The target, archaeal 50S ribosomal protein L1: MNKQDVQKALEELKKQPKRKFTQSYDLIINLKNLVVKSNPVDFFVTLNHSKGREVKIAAFVGAELEAQAKEHCDLVIREKDFEKYQNDKKAAKKLAESYDYFIAQATLMPKVAAAVGRVFGPKQKMPNPKLGCVVPPNANLEPLITKLRRTVRMRATKATNLQCMVGKEDQSEEELIDNILNVYNTSVKQLPNEDQNIKNTSIKLTMGKPVNI

The starting binder, a nanobody (VHH) of 124 residues: EVQLVESGGGVVQPGRSLRLSCAASGFSIRKDALHWVRQAPGKGLEWIGYIDALDLKGYNPSLKSLVTISRDDSTNTLYLQMNSLRAEDTAIYYCAKWDWNWDSSGGFTFTIYWGKGTLVTVSS

Backbone model:
Amino acid sequence: MNKQDVQKALEELKKQPKRKFTQSYDLIINLKNLVVKSNPVDFFVTLNHSKGREVKIAAFVGAELEAQAKEHCDLVIREKDFEKYQNDKKAAKKLAESYDYFIAQATLMPKVAAAVGRVFGPKQKMPNPKLGCVVPPNANLEPLITKLRRTVRMRATKATNLQCMVGKEDQSEEELIDNILNVYNTSVKQLPNEDQNIKNTSIKLTMGKPVNI
Amino acid sequence: EVQLVESGGGVVQPGRSLRLSCAASGFSIRKDALHWVRQAPGKGLEWIGYIDALDLKGYNPSLKSLVTISRDDSTNTLYLQMNSLRAEDTAIYYCAKWDWNWDSSGGFTFTIYWGKGTLVTVSS
């Protein structure tokens, strides 16, 4: 897949009926030669450009990180408030569903787990240590938050495809092409049989039909 | 099984540089976050920095200008480069892997995998 292939597909998408709102581009990679139930695919890609939309990030913090969390995160959950979620599973479920990523101060992780672990665990919403989301109290949050806002998860556990938002109509074509190529190339490298696991790749607008790349 | 083995410590003169290594086995460092931590004699643990699965690096602000974290995915090895060493940098240096595991039944474990440490002594 190269720049020209993506450009051609984007031109075809522009021929579809326009909508009154700014639509998102979704990249769809259909897989073959893979049994996802027994060999699930689950990885993250950090885009070089914004995917155009809100990635909401909540932080479980103590005093050490509270000021930074207020500046950079969309919700700050202070240590004294963790117990609210332990006693109210409906609130914890709503929290898990309302935010894309959670970060937590490392020294507070046992309390975070006690408060939300029963709800967040099955939803795979616990702060992910592999993404650096479990942070020491003297960390700088800004680089982590900036990265998370541009990170997409590529997951095939039931359906044999990978799908993510890669941008919006109001972004430059060059940014959109870079994001698409980055996701595609990273996906090939992450798949067990690389390009032999790719059946086809398509791009669509939110309310549009897919166009093969 | 997860194992972390630090090396490269020793006696070094002030002002010199030193590169520590952490050989990892039982997991791939390219898909994980790894941390460097040190403990000076008679003091608590001091976090140095990390590199995550997406190559984002974070450092303790007080050490940021003195250290660089890197890794070599082909050898599954984490590195800590330390420059302009001072007597106060004398410590045991550890690499660490922080891991949280939970299951659909609500089971939860928190594990820190530590190396055995490597001693760095900065002395004239």

The site combined hydrophobic surface, exposed backbone and two lysines. The binder's CDR1 lay against target Lys130, while CDR2 reached Phe44, Leu131, Gly132 and the helix bearing Lys147. Aromatic side chains of CDR3 covered a patch including target Met109, Met126, Pro129 and Val134, and framework Trp47 rested on the target loop around Pro136.

All structures and effects described here were computed, and none was measured experimentally. Residues are numbered sequentially along each chain, without an antibody numbering scheme. Each mutant was made from, and compared with, the best design so far, called the template.

## Mutant 1: W102Y

The W102Y variant was predicted to bind about as well as the template. In CDR3, Trp102 had leaned on target Gly121, whereas the smaller tyrosine found no lasting partner. The salt bridge from binder Asp52 to target Lys147 also disappeared. These losses made little apparent difference, and the starting design remained the template.

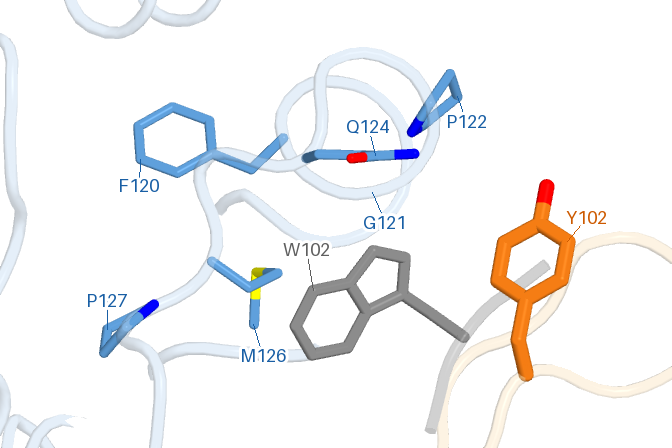
W102Y is shown near target Gly121 and Met126, with the old side chain in gray, the new one in orange and target residues in blue. Here and below, any dashes link polar atoms that lie close in one sampled model; the discussion ignores those that don't recur across predictions.

## Mutant 2: L54Y

Per the model, L54Y probably impaired recognition of the target. Leu54 of CDR2 had nestled among target Phe44, Leu131 and Lys147. With tyrosine there, the binder could not be placed reliably, so the new contacts were unknown. A long, rigid ring may have been too much for this space, and leucine was kept.

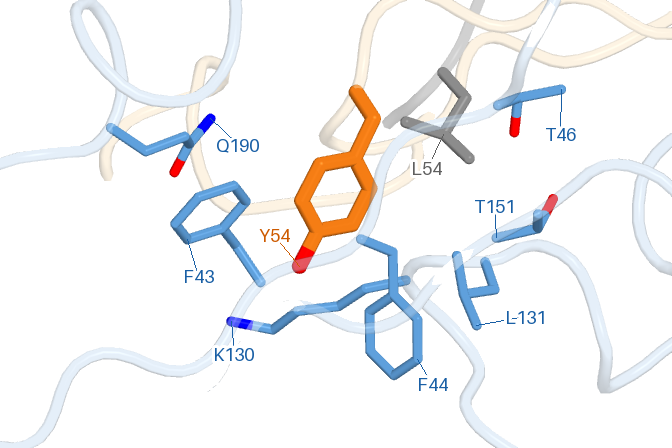
L54Y is shown with target Phe44, Thr46 and Leu131.

## Mutant 3: A33Y

On this prediction, A33Y would weaken binding. The small Ala33 of CDR1 had sat directly against target Lys130, and the mutant gave no trustworthy arrangement of the complex. Crowding by the much larger ring was a plausible cause, though no contacts could confirm it. Alanine stayed.

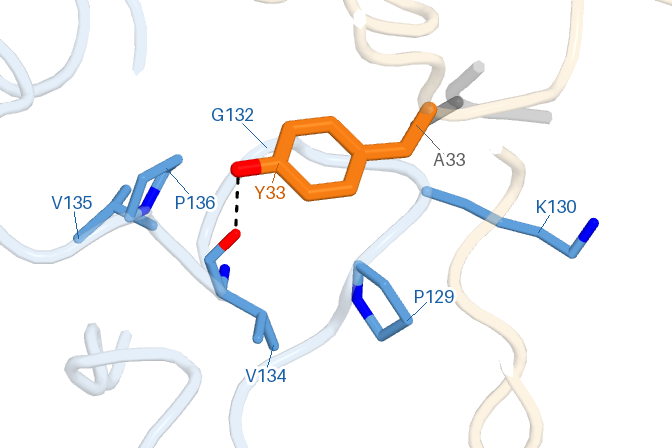
A33Y is shown with target Pro129, Lys130 and Gly132.

## Mutant 4: D52E

Judged against the template, D52E conferred greatly improved predicted binding. Asp52 of CDR2 had touched target Leu131 and formed a salt bridge with Lys147. Glutamate kept both and also reached Gly132, while contact with target Ala113 passed from binder Phe108 to Trp100. The extra methylene may have let the same charge meet the lysine in a more comfortable geometry. This mutant became the template.

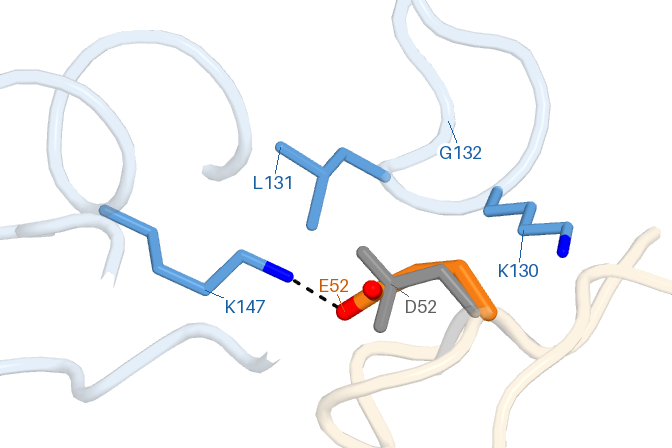
D52E is shown with target Leu131, Gly132 and Lys147.

## Mutant 5: L54I

With L54I, modelled binding suffered badly. Isoleucine still met target Leu131 and Lys147 and added a backbone hydrogen bond to the latter, but it lost Phe44. Neighboring binder Ala53 also stopped pressing against target Lys130. The two isomers are similarly hydrophobic, so the cost probably came from shape, since isoleucine branches closer to the backbone. The substitution was dropped.

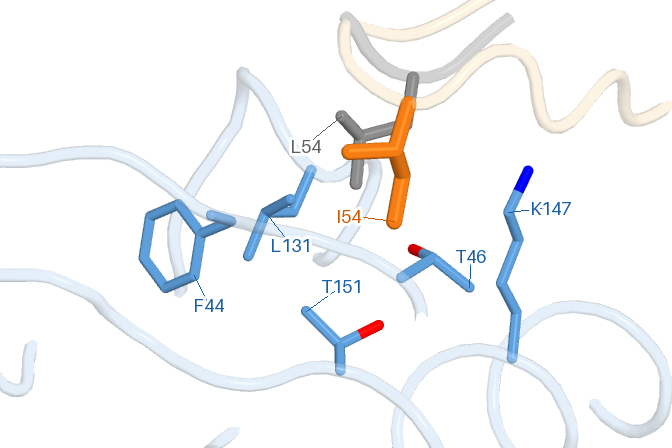
L54I is shown with target Phe44, Leu131 and Lys147.

## Mutant 6: F108Y

The F108Y variant was expected to bind the target less well. In this template, Phe108 of CDR3 lay across target Gly117, Gly121 and Met126. Tyrosine lost Gly117, although binder Trp102 picked up target Pro122. Glycines leave a helix surface open to close approach by a ring, and the added hydroxyl may have disturbed that fit. Phenylalanine was retained.

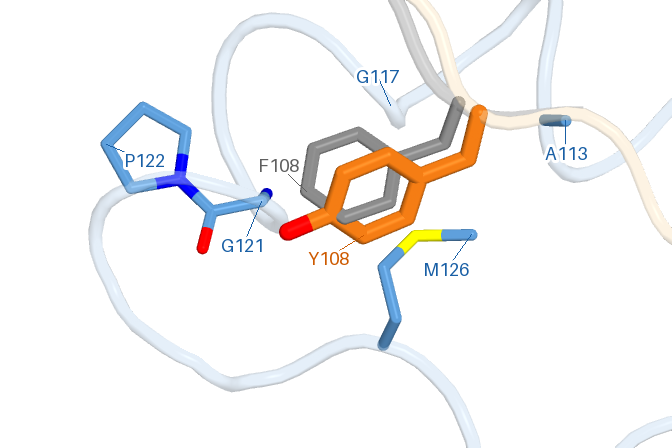
F108Y is shown with target Gly117, Gly121 and Met126.

## Mutant 7: W100Q

According to the model, W100Q probably weakened recognition. Trp100 of CDR3 had covered target Met109, Ala113, Met126 and Pro129 while hydrogen bonding to the backbone of Pro127. Glutamine preserved only that bond and the Pro129 contact. Binder Phe108 took up Met109 and Ala113, and binder Ala53 loosened against target Lys130. A polar amide may have been a poor occupant of this greasy patch, and the template stood.

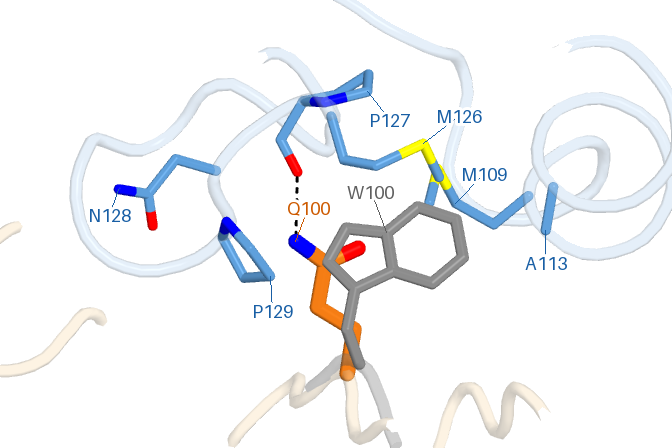
W100Q is shown with target Met109, Met126, Pro127 and Pro129.

## Mutant 8: D99Y

The prediction for D99Y was much weaker binding. Asp99 of CDR3 had only grazed target Pro129, and tyrosine made no persistent contact, so the contacts did not explain so large a loss. The aspartate might have supported the loop's shape or offered useful charge near the target's lysines. It was kept.

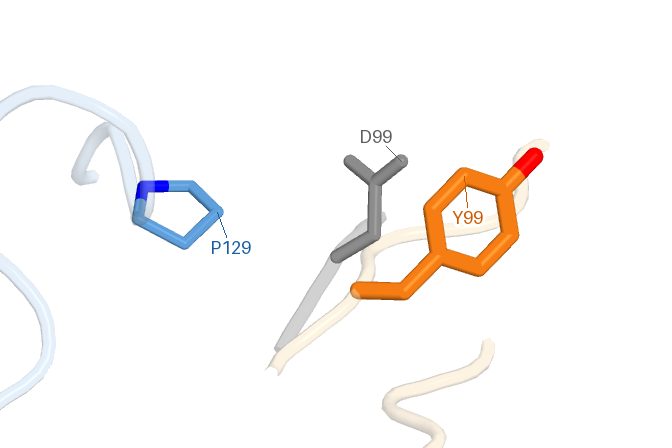
D99Y is shown beside target Pro129.

## Mutant 9: G58N

Relative to the template, G58N conferred better computed binding. Gly58 of CDR2 had not engaged the target, whereas asparagine hydrogen bonded to the backbone of target Asn140. Binder Tyr50 also gained a hydrogen bond to the backbone of target Gly132, while binder Trp98 lost touch with target Val135. The new polar anchors probably outweighed that loss. The template now carried D52E/G58N.

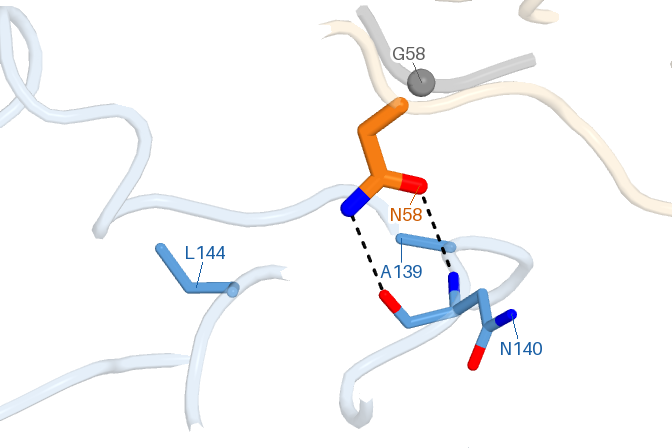
G58N is shown with target Ala139, Asn140 and Leu144.

## Mutant 10: L54I

When L54I was made on the updated template, predicted binding again suffered, though less severely. As before, isoleucine held target Leu131 and Lys147, gained the backbone hydrogen bond and gave up Phe44. The same direction in two backgrounds strengthened the inference that leucine's shape suited this spot, and Leu54 remained.

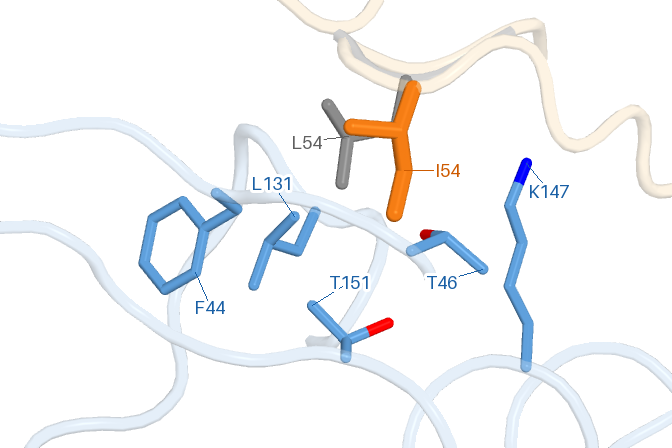
L54I is shown among target Phe44, Leu131, Lys147 and Thr151.

## Mutant 11: L54D

The L54D variant was computed to bind worse. Aspartate formed a hydrogen bond with target Thr46 and a salt bridge with Lys147, and binder Trp100 gained target Ala106. However, leucine's contacts with Phe44 and Leu131 were gone. Stripping water from a carboxylate is costly, and the new polar bonds probably could not repay both that and the lost hydrophobic contact. The template was unchanged.

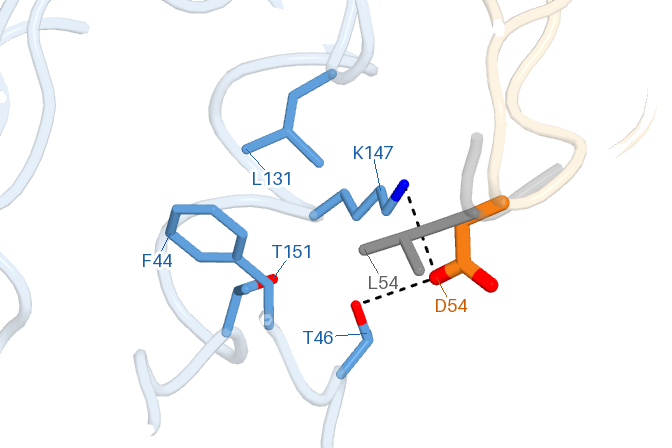
L54D is shown with target Phe44, Thr46, Leu131 and Lys147.

## Mutant 12: A53Q

Per the model, A53Q probably left recognition about the same. Ala53 of CDR2 was joined to target Lys130 by a hydrogen bond between their backbones. Glutamine preserved it and added contact with Lys130 and Leu131, to no evident benefit. This suggested that the main chain did the important work here. The substitution was not carried forward.

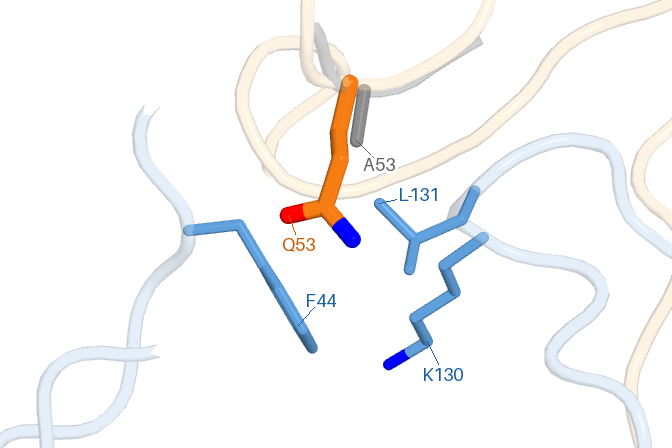
A53Q is shown with target Phe44, Lys130 and Leu131.

## Mutant 13: Y50D

On this prediction, Y50D would make binding far weaker. Tyr50 of CDR2 had rested on target Gly132 and hydrogen bonded to its backbone. The mutant yielded no dependable binding geometry. A short, charged side chain presumably could neither cover the glycine nor reach as far as the tyrosine hydroxyl. Tyr50 stayed.

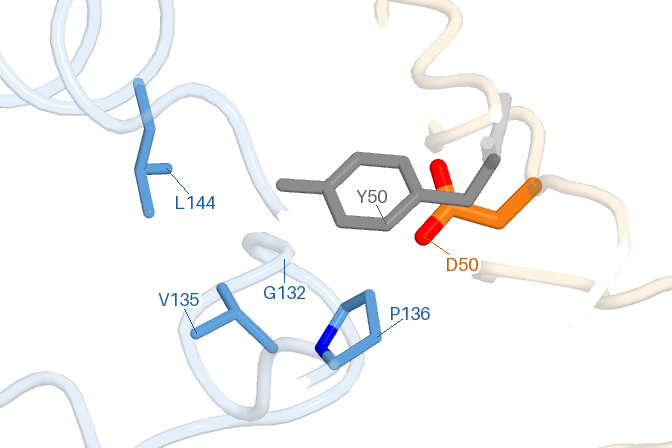
Y50D is shown with target Gly132, Val135 and Pro136.

## Mutant 14: N58P

Compared with the template, N58P conferred sharply diminished predicted binding. The hydrogen bond to the backbone of target Asn140 vanished, and proline merely brushed that residue. Added contacts of binder Glu52 with target Lys147 and binder Trp98 with target Val135 did not compensate. Proline cannot donate a hydrogen bond, and its ring may also have strained the binder's backbone. Asn58 was retained.

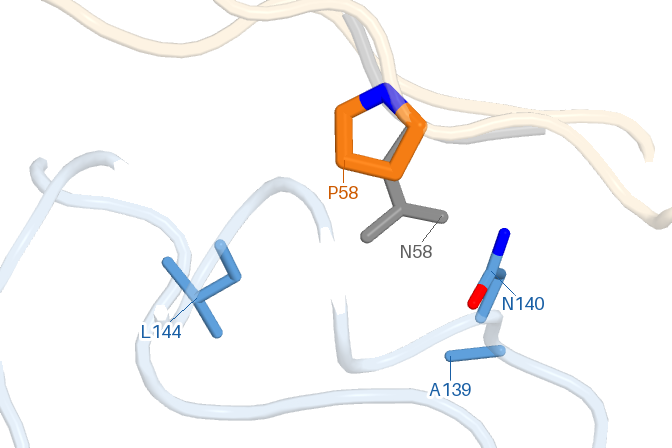
N58P is shown with target Ala139, Asn140 and Leu144.

## Mutant 15: E52S/W100G/W102Y/G107E

With E52S/W100G/W102Y/G107E, modelled binding improved. In CDR2, Ser52 kept target Leu131 but gave up Gly132 and the Lys147 salt bridge. In CDR3, Trp100 had covered target Met109, Pro129 and Val134, whereas glycine only skimmed Pro129 and Lys130. Trp102 had touched target Met126, and tyrosine now lay along Gly121, Gln124 and Met126, hydrogen bonding to the methionine's backbone. Binder position 107 had no stable target partner before or after.

Elsewhere, binder Asp32 exchanged simple contact with target Lys130 for a salt bridge, binder Asp99 also paired with that lysine, and binder Leu54 reached target Thr151. Removing the bulky Trp100 may have let CDR3 settle differently, which could explain why Tyr102 found partners here but not when introduced alone. Because the substitutions came together, none could be credited individually. All four were kept.

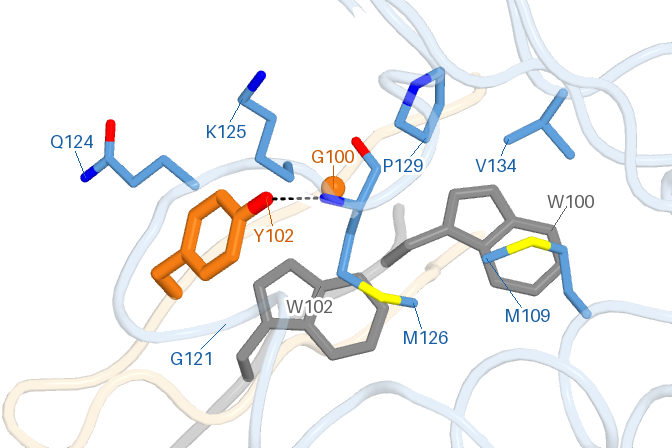
W102Y and W100G are shown with target Met109, Gly121, Gln124, Met126 and Pro129.

## The final design

The best design was the last mutant, which differed from the start by D52S/G58N/W100G/W102Y/G107E. It was predicted to bind far better than the starting nanobody, and its interface was modelled with confidence.

Its sequence: EVQLVESGGGVVQPGRSLRLSCAASGFSIRKDALHWVRQAPGKGLEWIGYISALDLKNYNPSLKSLVTISRDDSTNTLYLQMNSLRAEDTAIYYCAKWDGNYDSSGEFTFTIYWGKGTLVTVSS

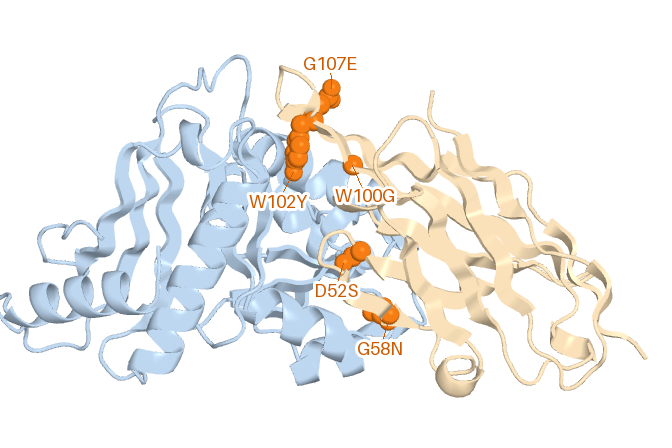
The final complex is shown with the target in pale blue, the binder in pale orange and the side chains that differ from the start as orange spheres.

## What this target wants

The predictions favored a binder that hydrogen bonded to the target's exposed backbone. Binder Tyr50 bonded to Gly132, Asn58 to Asn140, Tyr102 to Met126, and the main chain of position 53, which tolerated alanine or glutamine, to Lys130. In the best design, the acidic binder residues Asp32 and Asp99 also paired with the charge of Lys130.

Hydrophobic contacts completed the interface. Leucine was preferred at binder position 54, beside target Leu131 and Lys147, with binder Leu56 along the helix bearing that lysine. Binder Trp47 and Trp98 both met target Pro136, and binder Phe108 and Phe110 covered the patch around target Met109 and Pro129. Glu52 and Trp100 were favored in single comparisons, yet both were dispensable when several positions changed together.

The predictions argued against tyrosine at binder positions 33, 99 and 108, against tyrosine, isoleucine or aspartate at 54, and against aspartate at 50, proline at 58 and glutamine at 100. At position 54 in particular, they favored hydrophobic fit over added polar bonds.